The target is a helix-turn-helix transcriptional regulator from Prevotella, possibly just one domain of the protein. The site of interest covers helical surface and neighbouring loops, with a mix of nonpolar, polar and charged side chains.

Target sequence: MSRNENRKQIGKLLSHKREEKGITIEQLAIKTGLSETNLKRIEEGRYNIGVDMLMNIINALETKILLV

The binder is an antibody Fv with a heavy chain (HC) and a light chain (LC), each numbered sequentially from its first residue.

Starting design: VH: EVQLVQSGAEVKKPGESLKISCKGSGYTFTSHMVSWVRQMPGKGLEWMGFIHSGLDVINYAPSFQGQVTISADKSISTAYLQWSSLKASDTAMYYCARASSLKGIYTLTSWGQGTLVTVSS VL: DIQMTQSPSSLSASVGDRVTITCRASQSIFDELAWYQQKPGKAPKLLIYAASNLQSGVPSRFSGSGSGTDFTLTISSLQPEDFATYYCQQDAQSPYTFGQGTKVEIK

Modelled complex:
């Protein structure tokens, strides 16, 4: 799976979880300290984030990463 | 007109506590982040953290986490920065600044006048 | 953390000069960069947001450009009131780091 496909896959999962929890882009951006524009880029797979920022997003969504 | 008015200059000794304030007016206080910025004498600007009082979100720069406390009182539209035990190295000018009203843009569009904190024996 | 490196640290210029200050980010911040002006004893003032957008009330001699990692603030014709220190800041992600500043002095 290419780098773009990886980012798109992760971004889609983050977007789905955010919407599932009823959290707006604005709220999540503020909670994570990301700009709304960057958060949109992340959800669309257009911005590369490090593990620490990914975990900040996961924690702000009050969810977990599970390896199966 | 957006205004941020900070509390007056402080002269303190090491080990003392301090709480400085930043009162906002001319906008909906709970709708915008307020950031704190430190400037040590003769040095550049350092972003310390923000509070979004409407969402109860506080975000610290890692170097300031555990060193200061950022808080707010929504009922009087006031943000606070406080130390439990001041050090001489805390001597600096401290600014509060309000973030932009534009969604997804966190630039600091309005600044307080600054609070000079001097910590010396 | 995203590091912001300004160049030069200081410069001397004359009224009427074209002045260029650069800012480099340690990773892409797209256009999420602001420029501030600070005069001695005063709070900083926003000049440019989102790399190239002029803040209301700022003279048109100020302009910003760049995207990704390399950004430039230009003063097309330096005026007496422009002698100050200039800071870039990224607001793409917390902590919202500033550059170290560029002092513009009278030659």
């Amino acid at each position: 799976m290419s780098r773009n496909e990886n980012r798109k896959q992760i971004g889609k999962l983050l977007s789905h979880k955010r919407e599932e929890k009823g959290i707006t882009i604005e709220q999540l951006a503020i909670k994570t300290g990301l700009s709304e524009t960057n958060l949109k880029r992340i959800e669309e797979g257009r911005y590369n984030i490090g593990v620490d920022m990914l975990m900040n997003i996961i924690n702000a969504l009050e969810t977990k990463i599970l390896l199966v | 007109e957006v205004q941020l008015v900070q509390s007056g200059a402080e002269v303190k000794k090491p080990g003392e506590s301090l709480k400085i304030s930043c009162k906002g007016s001319g906008y909906t206080f709970t709708s915008h982040m307020v950031s704190w910025v430190r400037q040590m004498p003769g040095k550049g600007l350092e972003w310390m953290g923000f509070i979004h009082s409407g969402l109860d979100v506080i975000n610290y720069a890692p170097s300031f986490q555990g060193q200061v406390t950022i808080s707010a009182d929504k009922s009087i539209s006031t943000a606070y920065l406080q130390w439990s035990s001041l050090k001489a190295s805390d001597t600096a000018m401290y600014y509060c600044a309000r973030a932009s009203s534009l969604k997804g843009i966190y630039t600091l569009t309005s600044w307080g006048q600054g609070t000079l904190v001097t910590v010396s024996s | 953390d995203i590091q912001m490196t300004q160049s030069p640290s200081s410069l001397s210029a004359s009224v009427g000069d074209r002045v260029t200050i650069t800012c480099r980010a340690s990773q892409s911040i797209f256009d999420e960069l602001a420029w501030y002006q600070q005069k001695p004893g005063k709070a900083p003032k926003l000049l440019i947001y989102a790399a190239s957008n002029l803040q209301s009330g700022v003279p048109s001699r100020f302009s910003g450009s760049g995207s990704g990692t390399d950004f430039t603030l230009t003063i097309s014709s330096l005026q007496p009131e422009d002698f100050a220190t200039y800071y870039c800041q990224q607001d793409a992600q917390s902590p919202y780091t500033f550059g170290q500043g560029t002092k513009v002095e009278i030659k």

All structures and outcomes here are a model's predictions, plausible but untested by experiment. The starting design, which the model cannot place reliably on the target, serves as the current lead until another design improves on it.

## Design 1: LC position 96

Q: Tyr96 in CDR-L3 has no assignable contacts while the binding position is unsettled. What does LC Y96M do?

A: Predicted binding stays about the same, and the starting design remains the current lead. The methionine variant cannot be placed reliably either, so the comparison says little about this position.

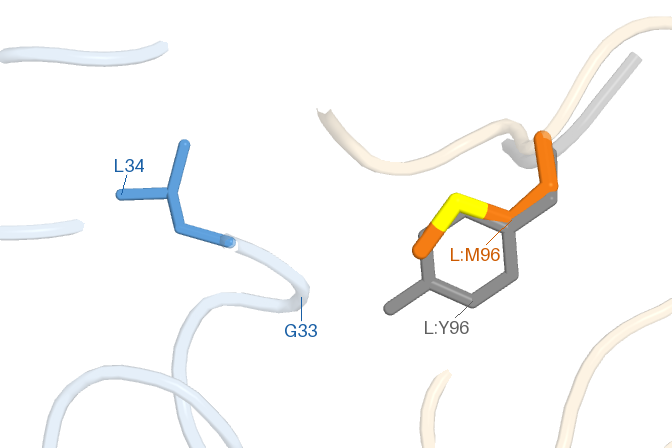
LC Y96M near target Gly33 and Leu34, with the old side chain gray, the new one orange and target residues blue. Here and below, any dashes link polar atoms that lie close in one sampled model; the text counts only contacts that most of the models share.

## Design 2: HC positions 33 and 106

Q: Met33 in CDR-H1 and Tyr106 in CDR-H3 also lack defined partners. How does HC M33P+Y106M fare?

A: It is predicted to bind far better and becomes the current lead. The antibody now settles into a defined position, with Pro33 resting against target Ile30 and Met106 grazing Ile30 and Glu36. A compact, nonpolar proline plausibly suits the isoleucine, but the credit cannot be divided between the two replacements.

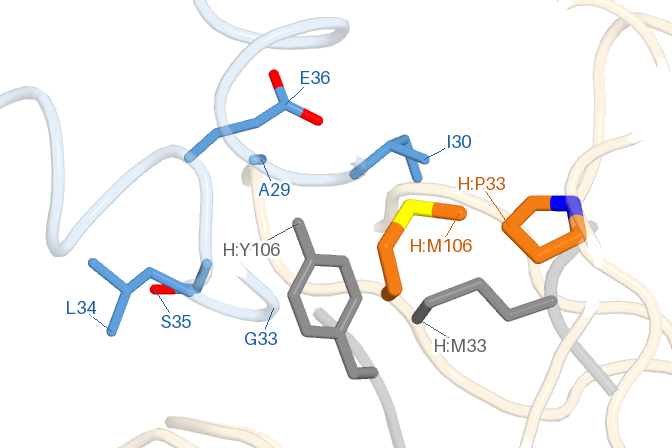
HC M33P+Y106M beside target Ala29, Ile30 and Gly33 through Glu36.

## Design 3: HC position 50 and LC position 30

Q: HC Phe50 in CDR-H2 lies against target Ile30, and LC Phe30 in CDR-L1 against target Asn38, Arg41 and Tyr47. What follows from HC F50H + LC F30Y?

A: The modelled interface deteriorates sharply, and the pair is dropped. The antibody no longer has a dependable position. Both replacements add polarity to a ring used for packing, and either or both could be responsible.

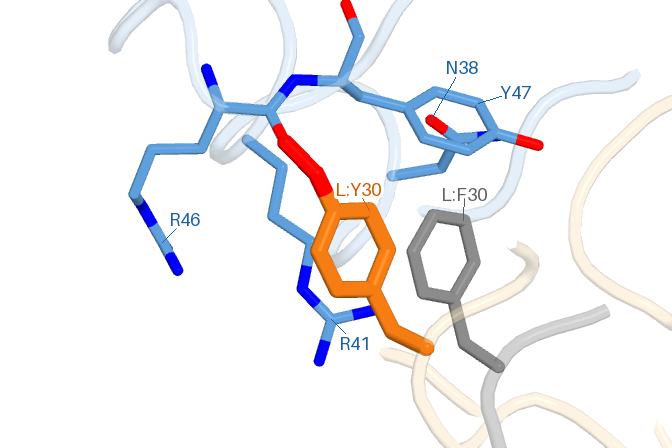
The LC F30Y replacement with target Asn38, Arg41, Arg46 and Tyr47.

## Design 4: HC position 50

Q: What happens when HC F50N alone replaces the ring that meets target Ile30?

A: This is expected to be a much weaker binder, so Phe50 stays. The docking again becomes uncertain. A small polar amide probably cannot cover the isoleucine's hydrocarbon surface as phenylalanine does. The same preference could explain the histidine design, although that one also carries an LC replacement.

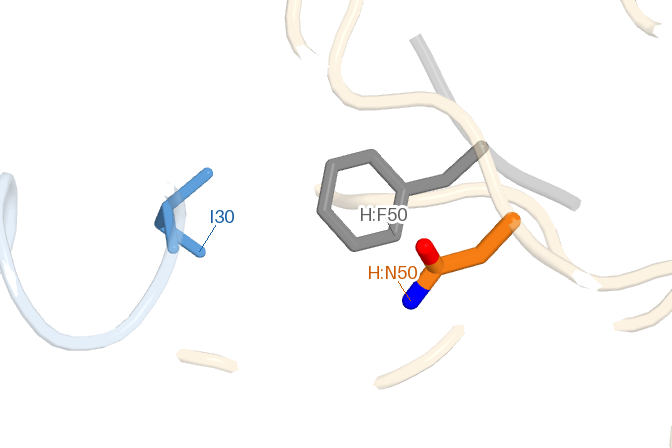
HC F50N next to target Ile30.

## Design 5: LC position 30

Q: LC Phe30 touches target Asn38, Arg41 and Tyr47. What is the effect of LC F30I, which keeps the side chain nonpolar?

A: It is predicted to weaken binding greatly and is not kept. The isoleucine still reaches Arg41 and Tyr47, but misses Asn38. Hydrophobicity alone seems insufficient: a flat ring may fit against arginine and tyrosine better than a branched chain does.

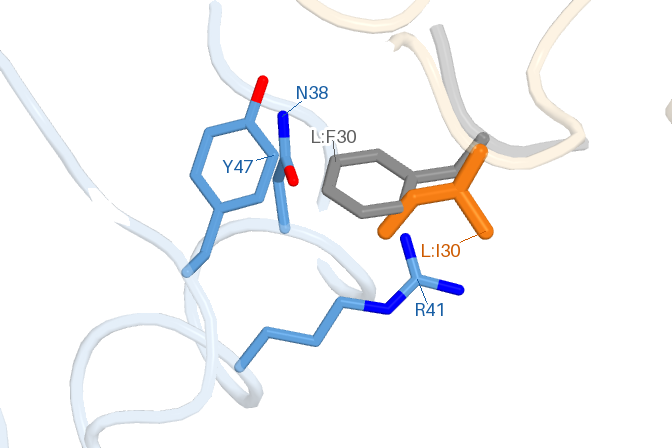
LC F30I among target Asn38, Arg41 and Tyr47.

## Design 6: HC position 55

Q: Leu55 in CDR-H2 leans on target Gln27 and Ile30. How does the design respond to HC L55G?

A: It is predicted to bind much worse, and the leucine is retained. No reliable placement emerges. Glycine removes the packing side chain and allows the loop more freedom, both of which could undermine the grip on this helix.

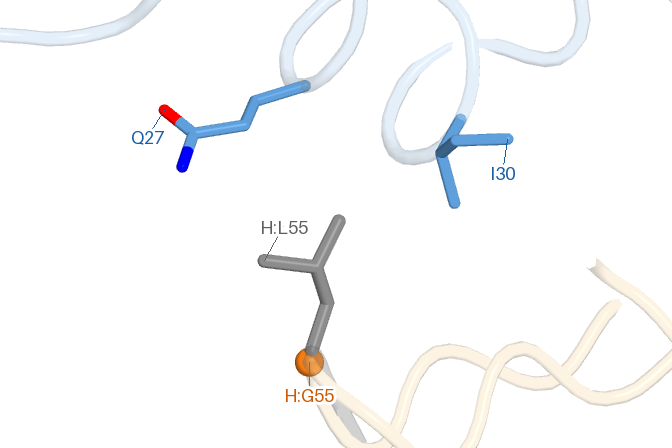
HC L55G near target Gln27 and Ile30, with the variant laid onto the earlier design's pose.

## Design 7: LC position 96

Q: In the current lead, LC Tyr96 sits against target Gly33 and hydrogen-bonds to its backbone. What comes of LC Y96V?

A: A large loss of binding is predicted, so the current lead stands. The model cannot settle where this variant sits. Valine is short and has no hydroxyl, so it probably supplies neither the reach nor the hydrogen bond. The earlier indifference to methionine came from an antibody with no defined interface to lose.

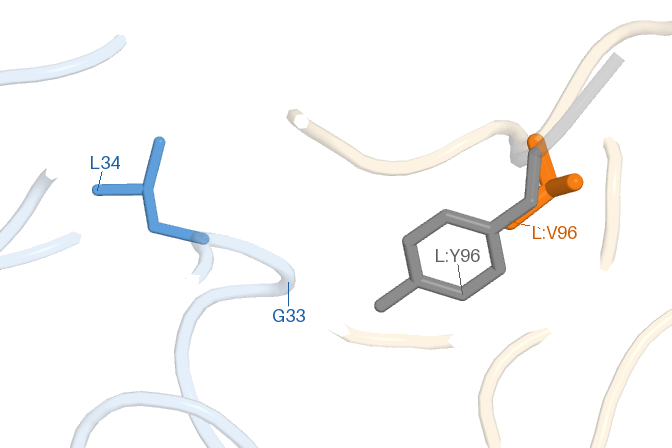
LC Y96V with target Gly33 and Leu34.

## Design 8: LC position 96

Q: And if LC Y96D puts a polar side chain in place of the tyrosine that bonds to target Gly33?

A: The modelled interface deteriorates severely, and Tyr96 stays. Asp96 makes no consistent contact with the target. Together with valine, this suggests that the position needs a long, ring-bearing side chain able to hydrogen-bond at its tip.

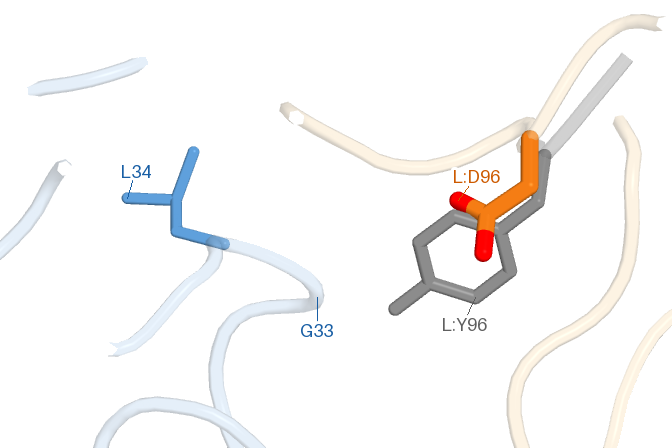
LC Y96D with target Gly33 and Leu34.

## Design 9: HC position 104

Q: Gly104 in CDR-H3 forms backbone-to-backbone hydrogen bonds with target Glu36 and Thr37. What does HC G104T bring?

A: The design is expected to be a far weaker binder and is set aside. Its position on the target becomes unclear. Backbone pairing needs a close approach, and a branched side chain may obstruct it or disfavor the loop shape that glycine allows.

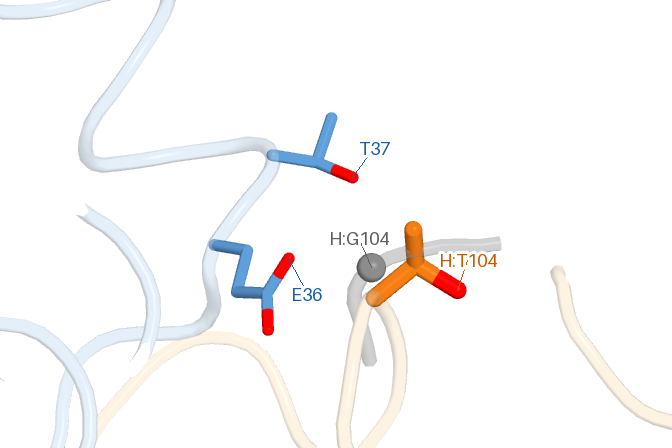
HC G104T beside target Glu36 and Thr37.

## Design 10: LC position 92

Q: Ala92 in CDR-L3 uses its backbone to hydrogen-bond with the target's Ser35 backbone and with Asn38. Where does LC A92I leave the design?

A: It is predicted to strengthen binding, and this becomes the current lead. Ile92 preserves the Ser35 bond and packs against Asn38 in place of hydrogen-bonding to it. The larger side chain probably fills space that alanine leaves open.

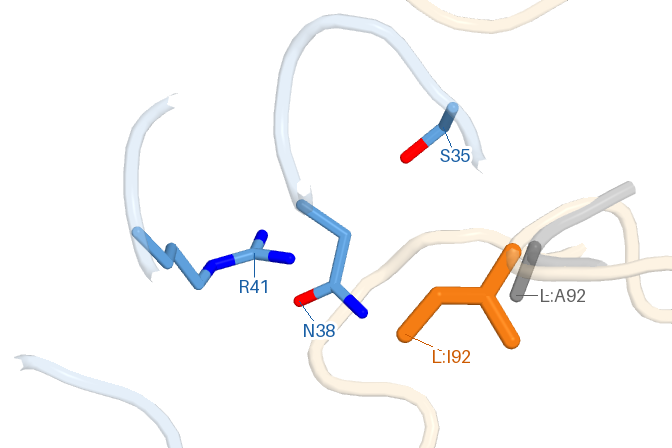
LC A92I with target Ser35, Asn38 and Arg41.

## Design 11: LC position 94

Q: Ser94 in CDR-L3 nestles against target Gly33, and their backbones hydrogen-bond. How does LC S94D compare?

A: It is predicted to bind worse, so serine remains. The backbone bond survives, but the packing against Gly33 goes, as does a salt bridge from LC Asp31 to target Arg41. A carboxylate may be costly to hold near a glycine that offers no countercharge.

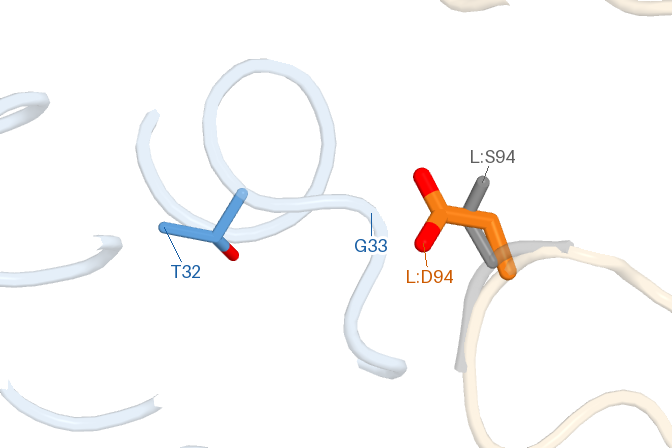
LC S94D near target Thr32 and Gly33.

## Design 12: HC position 33

Q: HC Pro33 rests on target Ile30. What is the result of HC P33E?

A: The replacement is predicted to weaken binding substantially and is discarded. Glu33 only brushes Ile30. A flexible, charged side chain is probably a poor partner for this nonpolar patch, and proline's restraint on the loop is also removed.

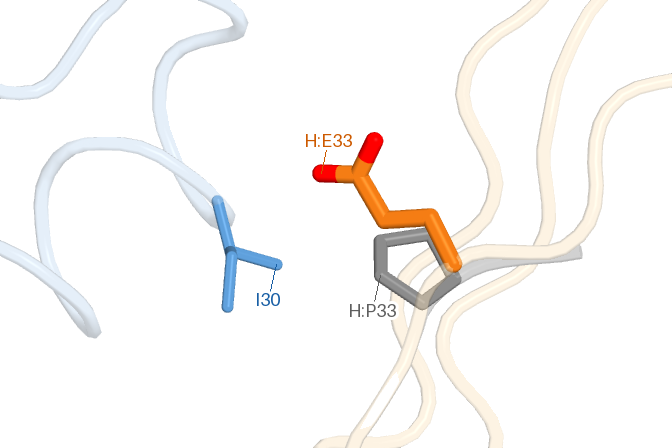
HC P33E next to target Ile30.

## Design 13: HC position 106

Q: HC Met106 makes only glancing contact with target Ile30. What does HC M106R change?

A: The modelled interface deteriorates greatly, and methionine is kept. Arg106 skims target Ala29, Ile30, Leu34, Ser35 and Glu36 without forming a salt bridge. Meanwhile HC Pro33 loses its packing on Ile30, and HC Ser101 and Gly104 lose their hydrogen bonds to Glu36. The long, charged side chain seems to displace its neighbours, so even a lightly touching position can matter.

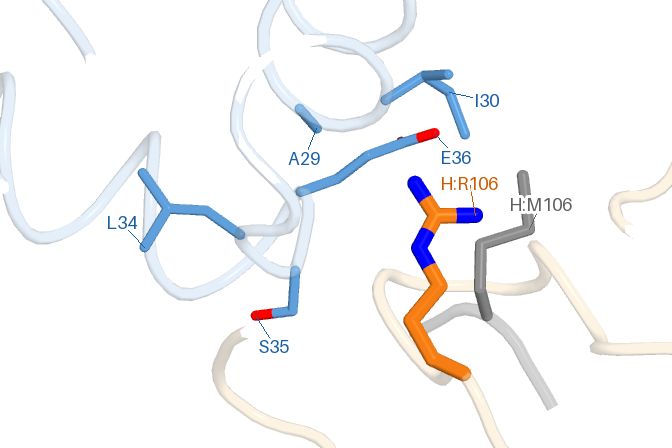
HC M106R with target Ala29, Ile30, Leu34, Ser35 and Glu36.

## Design 14: LC position 91

Q: Asp91 in CDR-L3 just grazes target Ser35. How does LC D91L turn out?

A: The design is expected to be a stronger binder and takes over as the current lead. Leu91 hardly touches Ser35 either, and the salt bridge between LC Asp31 and target Arg41 disappears, so the contacts do not explain the gain. Removing a charge or improving packing within the antibody are possibilities.

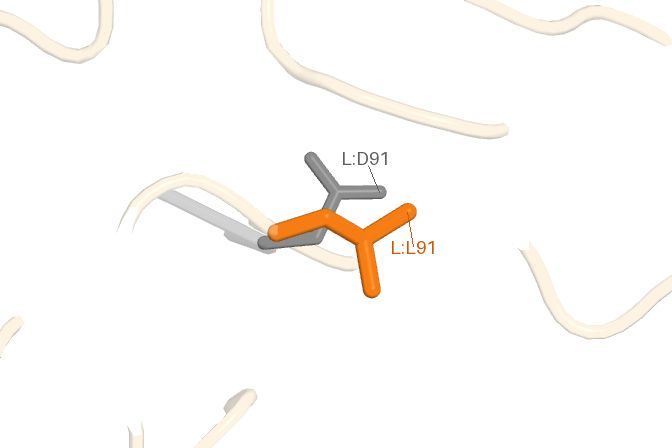
LC D91L, with no target residue close enough to be drawn.

## Design 15: HC position 59 and LC position 94

Q: HC Asn59 in CDR-H2 lightly touches target Thr32 and Gly33, while LC Ser94 packs and pairs backbones with Gly33. What does HC N59R + LC S94Y do?

A: It is predicted to bind far worse, and neither replacement is carried forward. Yet Arg59 hydrogen-bonds to the target's Lys31 backbone, Tyr94 keeps the Gly33 interactions, and HC Met106 now packs against Ile30. These contacts do not account for the decline, and neither replacement can be singled out.

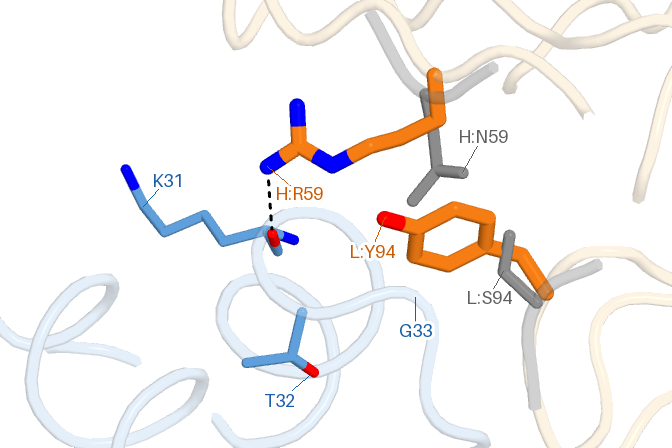
HC N59R + LC S94Y around target Lys31, Thr32 and Gly33.

## Design 16: HC position 101

Q: Ser101 in CDR-H3 hydrogen-bonds to target Glu36. What follows from HC S101D?

A: Binding is predicted to weaken, so Ser101 stays. The aspartate puts a negative charge close to Glu36, probably turning an attraction into a repulsion. The backbones of HC Lys103 and Gly104 gain hydrogen bonds to target Thr37, but LC Glu32 loses its own, and the rearrangement apparently does not compensate.

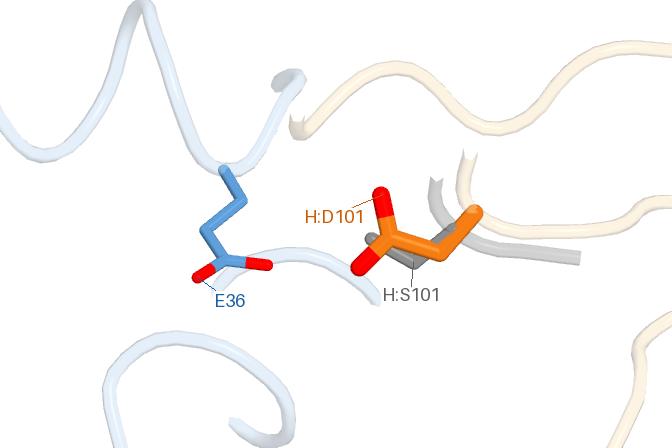
HC S101D beside target Glu36.

## Design 17: HC position 104

Q: HC Gly104 pairs its backbone with target Glu36 and Thr37. How does an aromatic replacement, HC G104Y, fare there?

A: This is expected to be a much weaker binder and is not adopted. Tyr104 finds no lasting target contact, and the hydrogen bonds from HC Ser101 to Glu36 and LC Glu32 to Thr37 vanish. LC Gln27 and Ile92 instead reach target Tyr47, suggesting that the antibody shifts. As with threonine, there seems to be no room for the side chain.

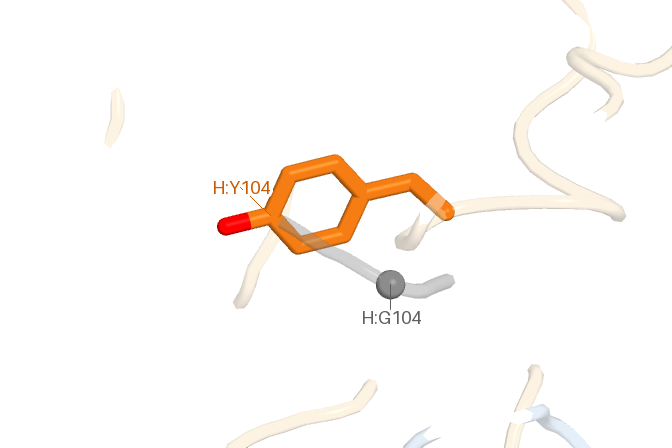
HC G104Y, with the old binder laid onto the new pose and no target residue close enough to be drawn.

## Design 18: LC position 92

Q: LC Ile92 packs against target Asn38 and pairs backbones with Ser35. What is the effect of LC I92T?

A: The design is predicted to bind worse, and isoleucine is retained. Thr92 keeps the Ser35 bond and hydrogen-bonds to Asn38. HC Met106 gains packing on target Ile30, while HC Gly104 loses its backbone bond to Thr37. Since alanine and threonine both hydrogen-bond to Asn38 and both trail isoleucine, nonpolar bulk seems the more valuable contribution.

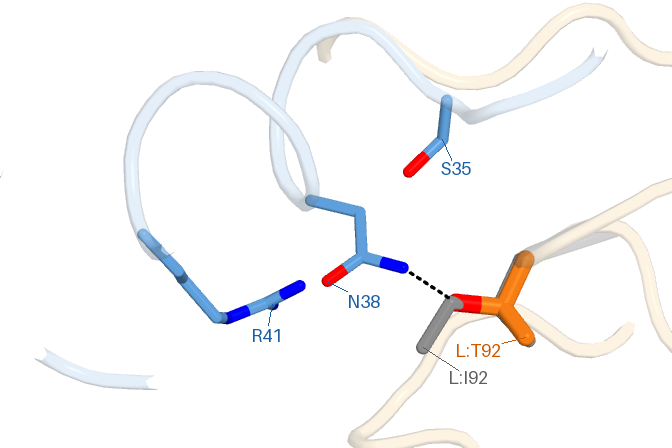
LC I92T with target Ser35, Asn38 and Arg41.

## What this target wants from a binder

The best design overall is Design 14, carrying HC M33P+Y106M and LC D91L+A92I. It is predicted to bind far better than the start, and the model places it with confidence.

Final design: VH: EVQLVQSGAEVKKPGESLKISCKGSGYTFTSHPVSWVRQMPGKGLEWMGFIHSGLDVINYAPSFQGQVTISADKSISTAYLQWSSLKASDTAMYYCARASSLKGIMTLTSWGQGTLVTVSS VL: DIQMTQSPSSLSASVGDRVTITCRASQSIFDELAWYQQKPGKAPKLLIYAASNLQSGVPSRFSGSGSGTDFTLTISSLQPEDFATYYCQQLIQSPYTFGQGTKVEIK

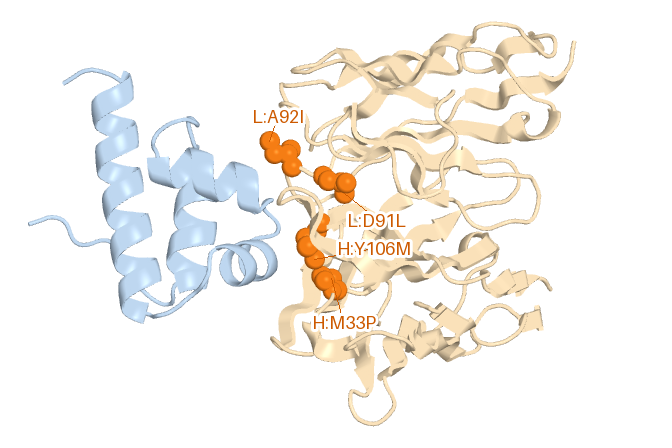
The whole final complex, with the target pale blue, the binder pale orange and the side chains that differ from the start as orange spheres.

The predictions favor a largely nonpolar cradle around target Ile30, built from HC Pro33, Phe50, His52, Leu55 and Val57, with Leu55 also reaching Gln27 and Val57 reaching Lys31. Proline at HC 33, an aromatic ring at HC 50 and an aliphatic side chain at HC 55 suit this patch, and methionine is preferred to arginine at nearby HC 106.

Along target Gly33 to Thr37, they favor a close approach to the backbone. LC Ser94 and the long, hydroxyl-tipped LC Tyr96 hold Gly33, LC Ile92 pairs with Ser35, and HC Gly104 pairs with Glu36 and Thr37, while HC Ser101 offers Glu36 a neutral hydrogen-bond donor. Beyond this, LC Ile92 supplies bulk against Asn38, and LC Phe30 lays a ring against Arg41 and Tyr47. LC Glu32, never varied, hydrogen-bonds to Ser35 and Thr37 and forms a salt bridge with Arg41. Leucine is favored over aspartate at LC 91, for unclear reasons.

The predictions argue against adding charge or losing packing around target Ile30, placing acidic side chains beside Gly33 or Glu36, giving up the rings at LC 30 and 96, and putting bulk at HC 104.